# Tuning an antibody Fv against a helix-turn-helix regulator

The target was a helix-turn-helix transcriptional regulator from Eubacteriales.

Target sequence: MFSKTIFGERIKELRKSHSLTQQDVAAHLHLTRTQVSDMENGKSTTSIERLYMLTLYFDVSADYLLGLSDEPKRR

Starting Fv, numbered sequentially along each chain: VH: EVQLQQSGAELVRPGASVKLSCTASGFTIAEKRIHWVKQRPEQGLEWIGRIILAIDSIEYDPSFQGKATITADTSSNTAYLELSSLTSEDTAVYYCTRLPMRISGGDVYWGQGTSVTVSS VL: DIQMTQSPASLSASVGETVTITCRASGNISDFLAWYQQKQGKSPQLLVYNANKLEDGVPSRFSGSGSGTQYSLKINSLQPEDFGSYYCQHFTKKGPYTFGGGTKLEVK

The predicted pose of the binder on its target:
Amino acid sequence: MFSKTIFGERIKELRKSHSLTQQDVAAHLHLTRTQVSDMENGKSTTSIERLYMLTLYFDVSADYLLGLSDEPKRR
Amino acid sequence: EVQLQQSGAELVRPGASVKLSCTASGFTIAEKRIHWVKQRPEQGLEWIGRIILAIDSIEYDPSFQGKATITADTSSNTAYLELSSLTSEDTAVYYCTRLPMRISGGDVYWGQGTSVTVSS
Amino acid sequence: DIQMTQSPASLSASVGETVTITCRASGNISDFLAWYQQKQGKSPQLLVYNANKLEDGVPSRFSGSGSGTQYSLKINSLQPEDFGSYYCQHFTKKGPYTFGGGTKLEVK
């Protein structure tokens, strides 16, 4: 079952573990800081295109971000 | 097998520009983080910048802004580094490398390096 | 931006000795640190990732340790093939791939 909370927590953990600000993520993914904050706090999801951008930017699998796997490594 | 094949050695004059290439095999270059690294003779490694072509994300070390331009081309599966207004300080070996943002083993690949010599 | 200070810059040692190379970060890098070996005329090769995890095929005489801002690479019982240059690298933030200044390990 998809969880906005798990999605947001994984994005926040990835961002913080690399010492990035919400603005850093927003700037590189063509998002607003508010959009990043809303995703991280489980208030919203994102488009398939933005999910694609998140996977490439953070270099993690879509399955990890969607909660379908605990393995972050991208194939 | 994953490989990064770099272009051959360059001998160039001061003030000129040079464009180095790095061709990937075994993966789609546009979907990975490709970095460029400079190594002057008998010196350490300097990160120049990186590109993620598929999302048009390019980042440079501040000291290379205006000196270096990183591009890539999906159809040829090749990344490029262009160096402008060459001086003797640009004489170095330049590496392309695939470095993940979060390493989990077996994910690091380096090209063989391209020697650039700037001589007057 | 995080600065990496690697020490020593050069080191002379004999086969069979144990050596330690250190990297200090100007801020917490959360174990996102790698160690590379570079032999003369070759590309750098990954030895250790995430501060203490050994890359496949790397001999067990190599080990990484540390956390926060202080990290070390230890080489037990040096072999002839271990001489060369060593670099640490961090990969966080918007200057994420900063290398230490390197350590040239030479035979005594």
């Amino acid at each position: 079952m998809f969880s906005k909370t798990i999605f947001g927590e994984r994005i926040k953990e990835l961002r913080k573990s690399h010492s990035l600000t919400q603005q850093d993520v927003a700037a590189h993914l063509h998002l607003t800081r508010t959009q990043v904050s809303d995703m991280e706090n489980g208030k919203s999801t994102t488009s398939i295109e933005r999910l694609y951008m998140l996977t490439l930017y953070f270099d993690v699998s879509a399955d990890y971000l969607l909660g379908l796997s605990d393995e972050p490594k991208r194939r | 097998e994953v490989q990064l094949q770099q272009s051959g050695a360059e001998l160039v004059r001061p003030g000129a520009s040079v464009k180095l290439s790095c061709t990937a095999s075994g993966f789609t270059i546009a979907e990975k983080r490709i970095h460029w690294v400079k190594q002057r003779p008998e010196q350490g490694l300097e990160w120049i910048g990186r590109i993620i072509l598929a999302i048009d994300s390019i980042e440079y070390d501040p000291s290379f802004q205006g000196k270096a331009t990183i591009t890539a081309d999906t159809s040829s599966n090749t990344a490029y580094l262009e160096l402008s207004s060459l001086t003797s300080e640009d004489t170095a070996v330049y590496y392309c490398t695939r470095l993940p943002m979060r390493i989990s083993g077996g994910d690091v690949y380096w090209g063989q390096g391209t020697s650039v010599t700037v001589s007057s | 931006d995080i600065q990496m200070t690697q020490s020593p810059a050069s080191l002379s040692a004999s086969v069979g000795e144990t050596v330690t190379i250190t990297c200090r970060a100007s801020g917490n890098i959360s174990d996102f640190l790698a160690w590379y070996q570079q032999k003369q005329g070759k590309s750098p090769q990954l030895l250790v990732y995430n501060a203490n995890k050994l890359e496949d095929g790397v001999p067990s005489r190599f080990s990484g340790s540390g956390s926060g801002t202080q990290y070390s690479l230890k080489i037990n019982s040096l072999q002839p093939e271990d001489f060369g240059s060593y670099y640490c690298q961090h990969f966080t933030k918007k200057g994420p791939y900063t290398f230490g200044g390197g350590t040239k390990l030479e035979v005594k």

All structures and binding effects described here were inferred by computation, and none was measured.

Step 1. Heavy-chain R33V/P100H with light-chain F32Q scored far below the starting design, which remained the reference. Heavy-chain R33 had hydrogen-bonded to the backbone of target Y57, heavy-chain P100 had grazed target D59, and light-chain F32 had rested against target S17 and H18. Valine's side chain cannot make that hydrogen bond, but the variant could not be placed reliably, leaving the cause uncertain.

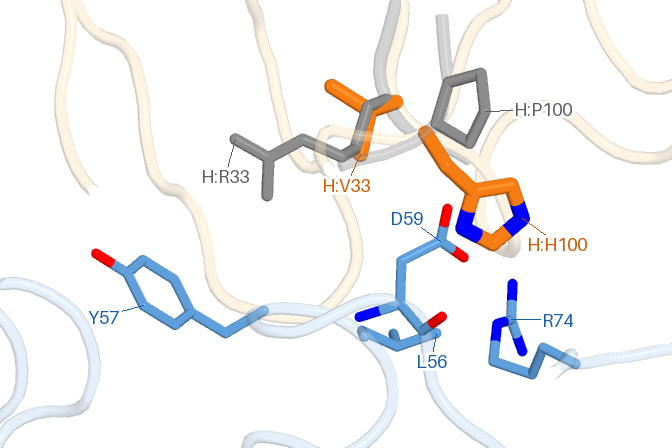
Heavy-chain R33V/P100H near target L56, Y57, D59 and R74, with old side chains gray, new ones orange and target residues blue. The close-ups each come from a single predicted structure, whose polar contacts are dashed; only those that persist from model to model count as bonds in the text.

Step 2. Predicted affinity decreased with heavy-chain R33F/M101W. In CDR-H1, F33 lay against target Y57 without arginine's hydrogen bond. In CDR-H3, W101 kept methionine's contact with target H18 and reached Y57, but lost F58 and a backbone hydrogen bond to D59. Gains elsewhere at target Y52 and L56 apparently did not compensate.

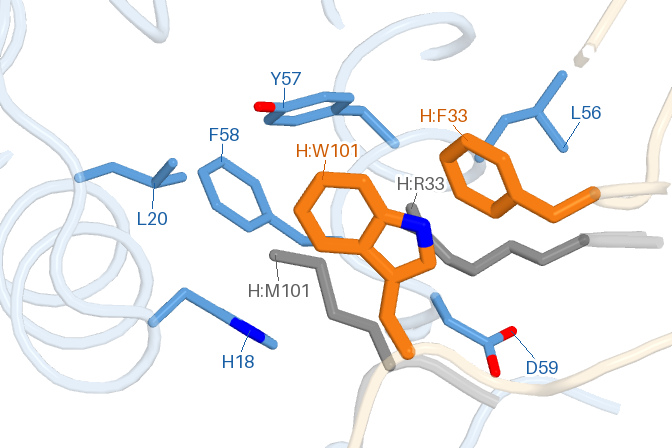
Heavy-chain R33F/M101W near target H18, Y57, F58 and D59.

Step 3. Heavy-chain I55H/I58H, in CDR-H2, made a much poorer predicted binder. I55 had nestled among target M53, L56 and Y57, whereas I58 had only brushed target H28. No dependable complex emerged, although placing polar histidine on that hydrophobic patch was a plausible cost.

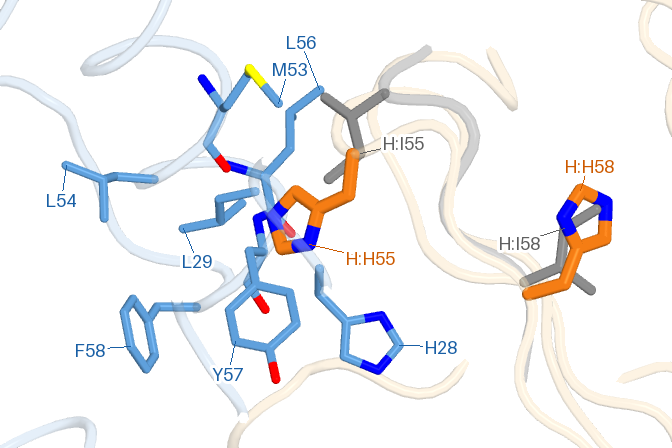
Heavy-chain I55H/I58H near target H28, M53, L56 and Y57.

Step 4. With heavy-chain K32Q/I55W and light-chain F32M, the Fv was far less likely to bind, by the model. Glutamine removed a positive charge near target R74, in principle a benefit. However, tryptophan may have been too bulky for isoleucine's place on target M53, L56 and Y57, and methionine removed the ring beside target S17 and H18. The binding geometry was too uncertain to check these ideas.

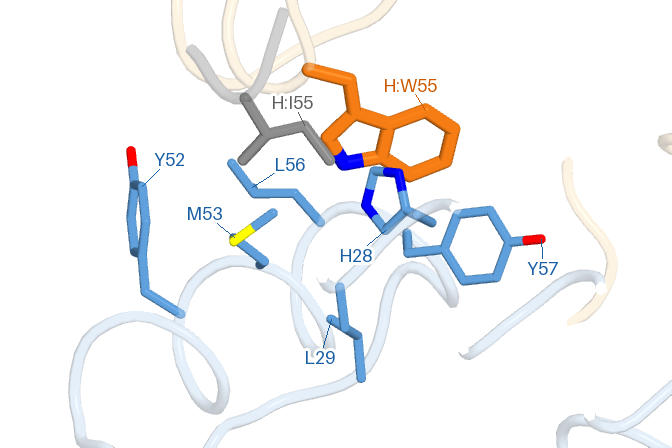
Heavy-chain I55W near target Y52, M53, L56 and Y57.

Step 5. Heavy-chain R33V/G105H plus light-chain F32L was expected to hurt binding. The swaps removed the arginine bonded to target Y57, the glycine whose backbone bonded to target K73, and the ring against target S17 and H18. Glycine permits loop shapes that histidine resists, but without a trustworthy placement no single swap could be blamed.

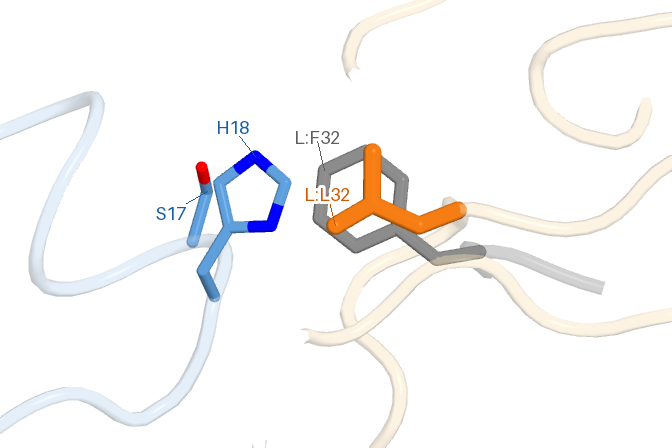
Light-chain F32L near target S17 and H18.

Step 6. Predicted affinity increased with heavy-chain K32Y/I103Y, which became the reference. K32 had held a like charge near target R74, and Y32 now leaned against that arginine. I103 had lacked a stable partner, while Y103 hydrogen-bonded to target E13 and covered L14, V60 and P72. Relief of repulsion and added buried surface could both have contributed, despite a lost hydrogen bond between heavy-chain S57 and target H28.

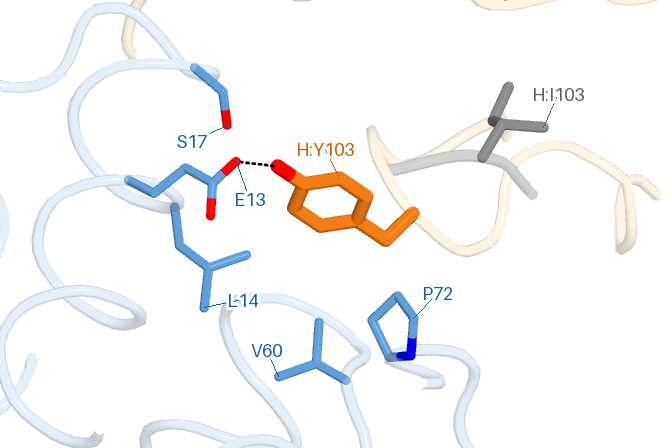
Heavy-chain I103Y near target E13, L14, V60 and P72.

Step 7. Heavy-chain E31D/I52D scored far below the reference. E31 had bonded to target R74 through its backbone, which aspartate could in principle preserve. I52 had lain against target L56 and Y57, where burying a carboxylate would probably be costly. That explanation stayed tentative because the variant's position was unresolved.

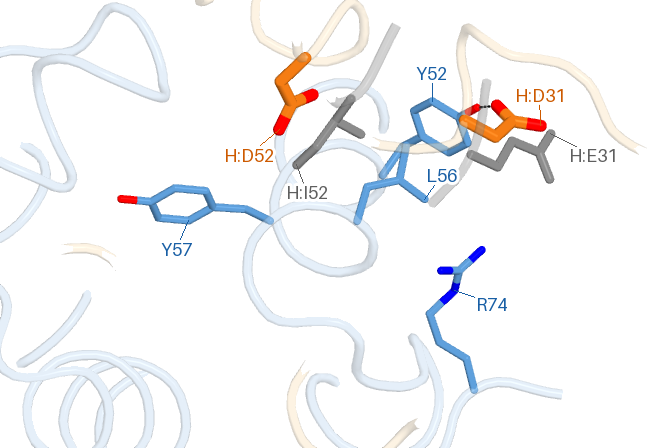
Heavy-chain E31D/I52D near target Y52, L56, Y57 and R74.

Step 8. Light-chain S30K/K93L gave a better predicted binder and was carried forward. In CDR-L1, where serine had made no lasting contact, K30 hydrogen-bonded to the backbone of target K16 and touched S17. In CDR-L3, L93 retained a backbone hydrogen bond to target H18 and settled among H18, L20, Y57 and F58. Leucine seemed well matched to this largely hydrophobic cluster, though either swap could have supplied the gain. Meanwhile, heavy-chain I52 drew back from target L56 and Y57, and heavy-chain M101 from F58.

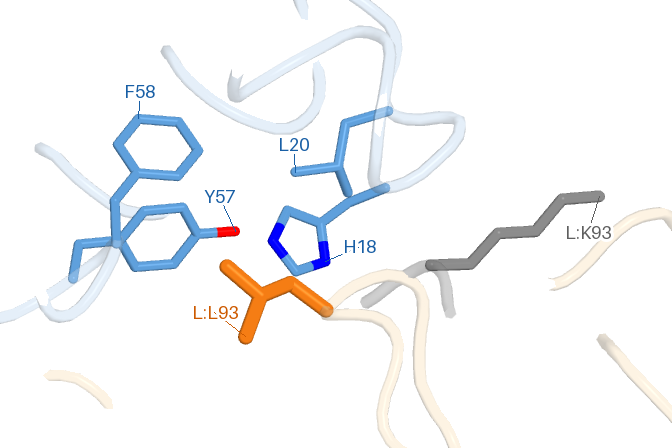
Light-chain K93L near target H18, L20, Y57 and F58.

Step 9. Heavy-chain Y103I with light-chain L93K restored two starting residues, and predicted affinity decreased. Isoleucine lost the tyrosine's contacts, by then with target V60, P72 and K73. Lysine kept a backbone bond to target H18 but gave up the hydrophobic cluster. Since heavy-chain Y32 and light-chain K30 remained, this supported the tyrosine and leucine as a pair without separating their contributions.

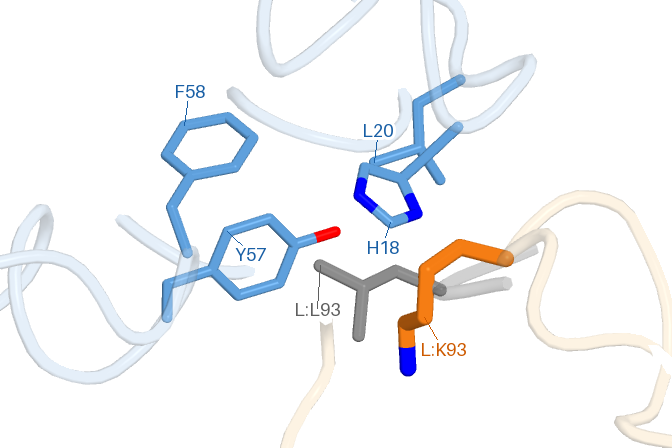
Light-chain L93K near target H18, L20, Y57 and F58.

Step 10. Heavy-chain Y32F/I55Y/Y103K was expected to hurt binding severely. F32 lost a faint contact with target R74. Y55 hydrogen-bonded to target H28 and the M53 backbone but surrendered isoleucine's contacts with Y52 and Y57. K103 merely skimmed target D59, P72 and K73, leaving V60 behind. The new hydrogen bonds seemed a poor exchange for the lost packing.

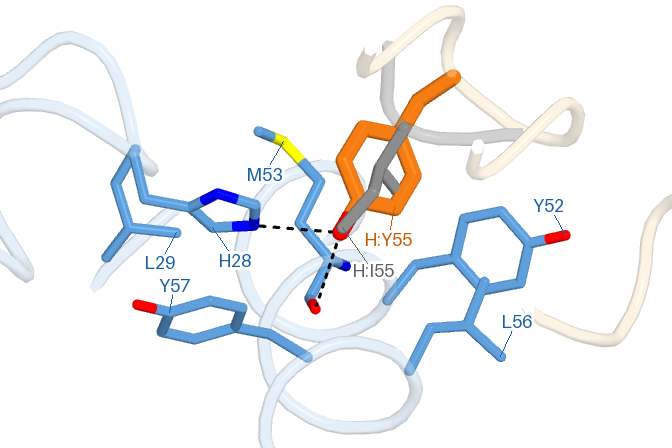
Heavy-chain I55Y near target H28, Y52, M53, L56 and Y57.

Step 11. Heavy-chain I52V/S104R left the Fv less likely to bind, by the model. Valine lost isoleucine's marginal contact with target Y57. R104 replaced serine's hydrogen bond to target D59 with a salt bridge and bonded to the backbone of target R74, but also approached that residue's positive charge. Repulsion may have outweighed the bridge, although the smaller valine could also have mattered.

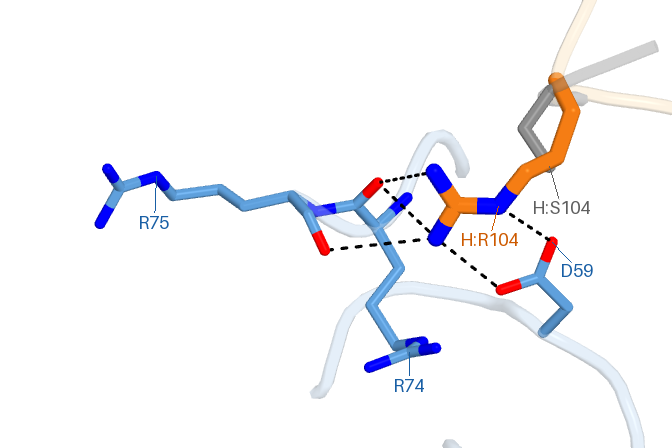
Heavy-chain S104R near target D59, R74 and R75.

Step 12. Heavy-chain I29V/I52L/A54G scored above the reference and replaced it. L52 sat against target L56, which isoleucine had only grazed. G54 loosened alanine's contact with target Y52, and heavy-chain position 29 had no consistent partner before or after. Leucine's different branching may have improved the fit, perhaps aided by glycine's flexibility, but neither was tested alone.

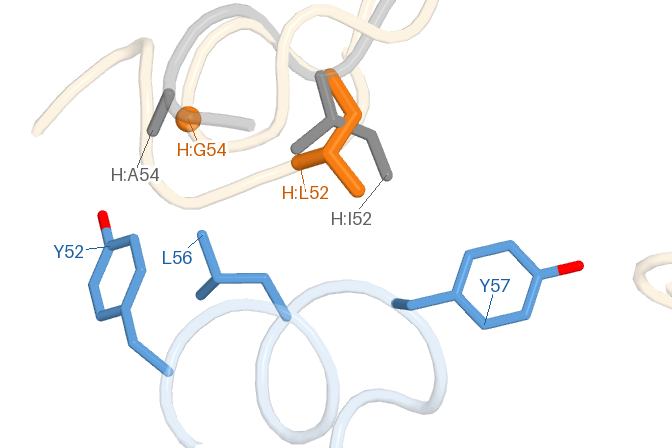
Heavy-chain I52L/A54G near target Y52, L56 and Y57.

Step 13. With heavy-chain G54D and light-chain F32S, predicted affinity decreased sharply. D54 gained contact with target Y52 and L56, including a hydrogen bond to Y52. S32 lost phenylalanine's contact with target H18 and scarcely reached S17, while light-chain L93 lost its bond to H18. Uncovering this patch, partly burying an aspartate, or both could explain the decline.

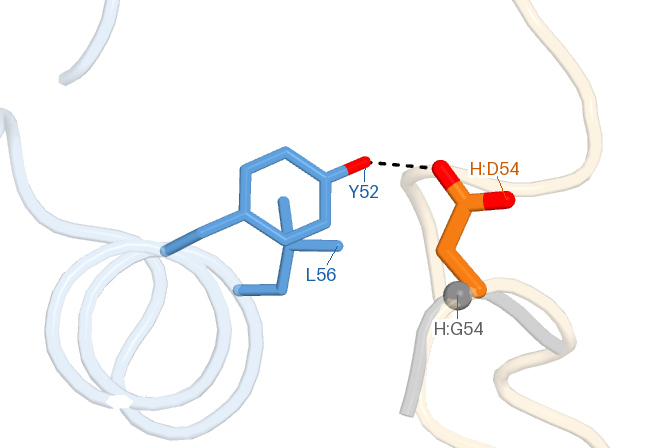
Heavy-chain G54D near target Y52 and L56.

Step 14. Heavy-chain R102K with light-chain F32L/T92S scored level with the reference and was not kept. Lysine met target H18, whereas arginine had lacked a regular contact. Leucine held target H18 but lost S17, and serine, like threonine, only brushed H18. Leucine thus appeared tolerable at light-chain position 32, suggesting that the heavy-chain swaps mattered more in step 5, though the background differed.

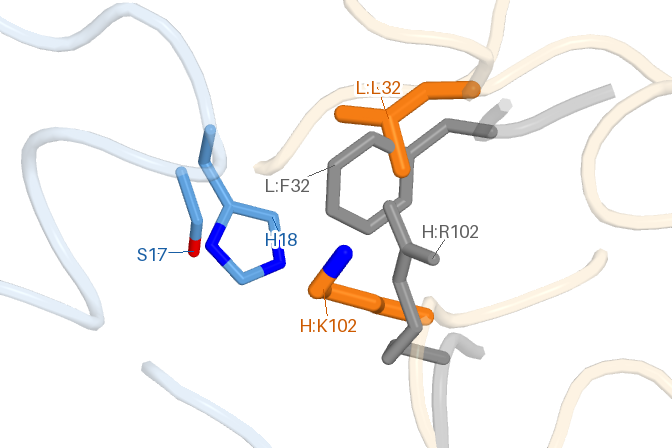
Light-chain F32L and heavy-chain R102K near target S17 and H18.

Step 15. Heavy-chain R102K with light-chain E55A/F91I left predicted affinity about unchanged, so the reference stood. Lysine again reached target H18, while isoleucine lost phenylalanine's slight contact with it. Light-chain position 55 engaged the target in neither form. Small gains and losses may have cancelled.

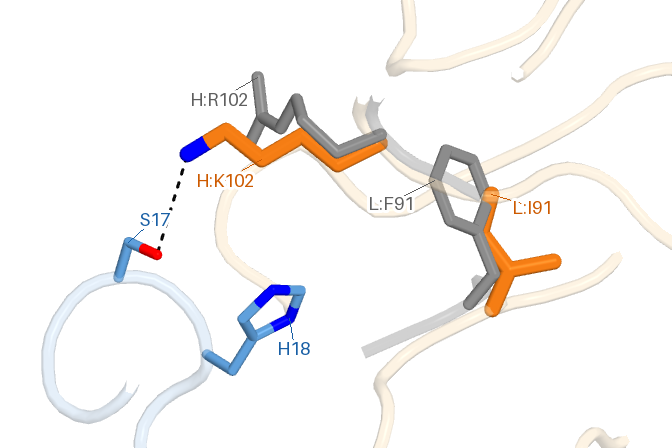
Heavy-chain R102K and light-chain F91I near target S17 and H18.

Step 16. Heavy-chain I58L/R102K was expected neither to help nor to hurt, and was set aside. Neither residue at position 58 made a persistent contact. K102 gained a hydrogen bond to target S17, while heavy-chain Y103 lost touch with target K73. Once more, a new lysine contact came with no net benefit.

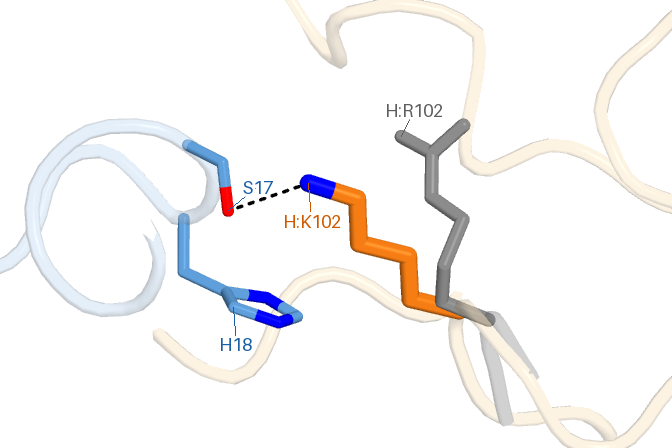
Heavy-chain R102K near target S17 and H18.

The best design was the reference from step 12, a far better predicted binder than the start. It carried heavy-chain I29V/K32Y/I52L/A54G/I103Y and light-chain S30K/K93L.

Final Fv: VH: EVQLQQSGAELVRPGASVKLSCTASGFTVAEYRIHWVKQRPEQGLEWIGRILLGIDSIEYDPSFQGKATITADTSSNTAYLELSSLTSEDTAVYYCTRLPMRYSGGDVYWGQGTSVTVSS VL: DIQMTQSPASLSASVGETVTITCRASGNIKDFLAWYQQKQGKSPQLLVYNANKLEDGVPSRFSGSGSGTQYSLKINSLQPEDFGSYYCQHFTLKGPYTFGGGTKLEVK

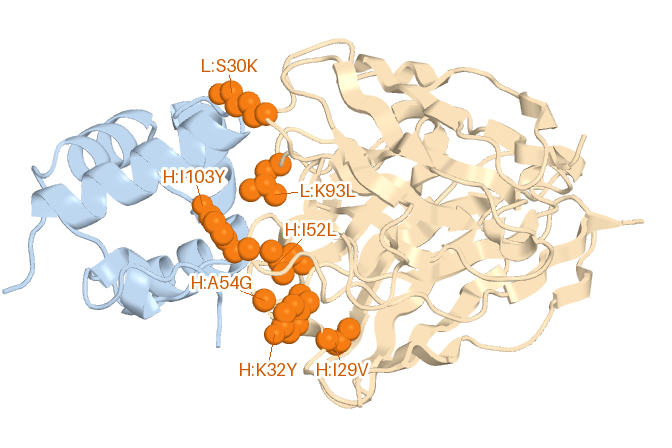
The final complex, with the target pale blue, the binder pale orange and side chains that differ from the start as orange spheres.

Against this target, the predictions favored well-fitted nonpolar side chains on three patches: aliphatic heavy-chain L52 and I55 on target M53, L56 and Y57; aromatic heavy-chain Y103 on target V60, P72 and K73; and aliphatic light-chain L93 among target H18, L20, Y57 and F58. They also favored neutral heavy-chain Y32 beside target R74 and a hydrophobic residue at light-chain position 32 beside target H18. Hydrogen bonds surrounded these patches, from heavy-chain R33 to the backbone of target L56 and Y57, heavy-chain S104 to target D59, and light-chain K30 to the backbone of target K16.

Because swaps always came in groups, each single-position preference remained an inference. The predictions argued against replacing heavy-chain R33, putting a ring at heavy-chain position 55 or aspartate at 52 or 54, making light-chain position 32 polar, and bringing positive charge near target R74. Extra hydrogen bonds or a salt bridge did not rescue variants that also lost close packing or introduced repulsion.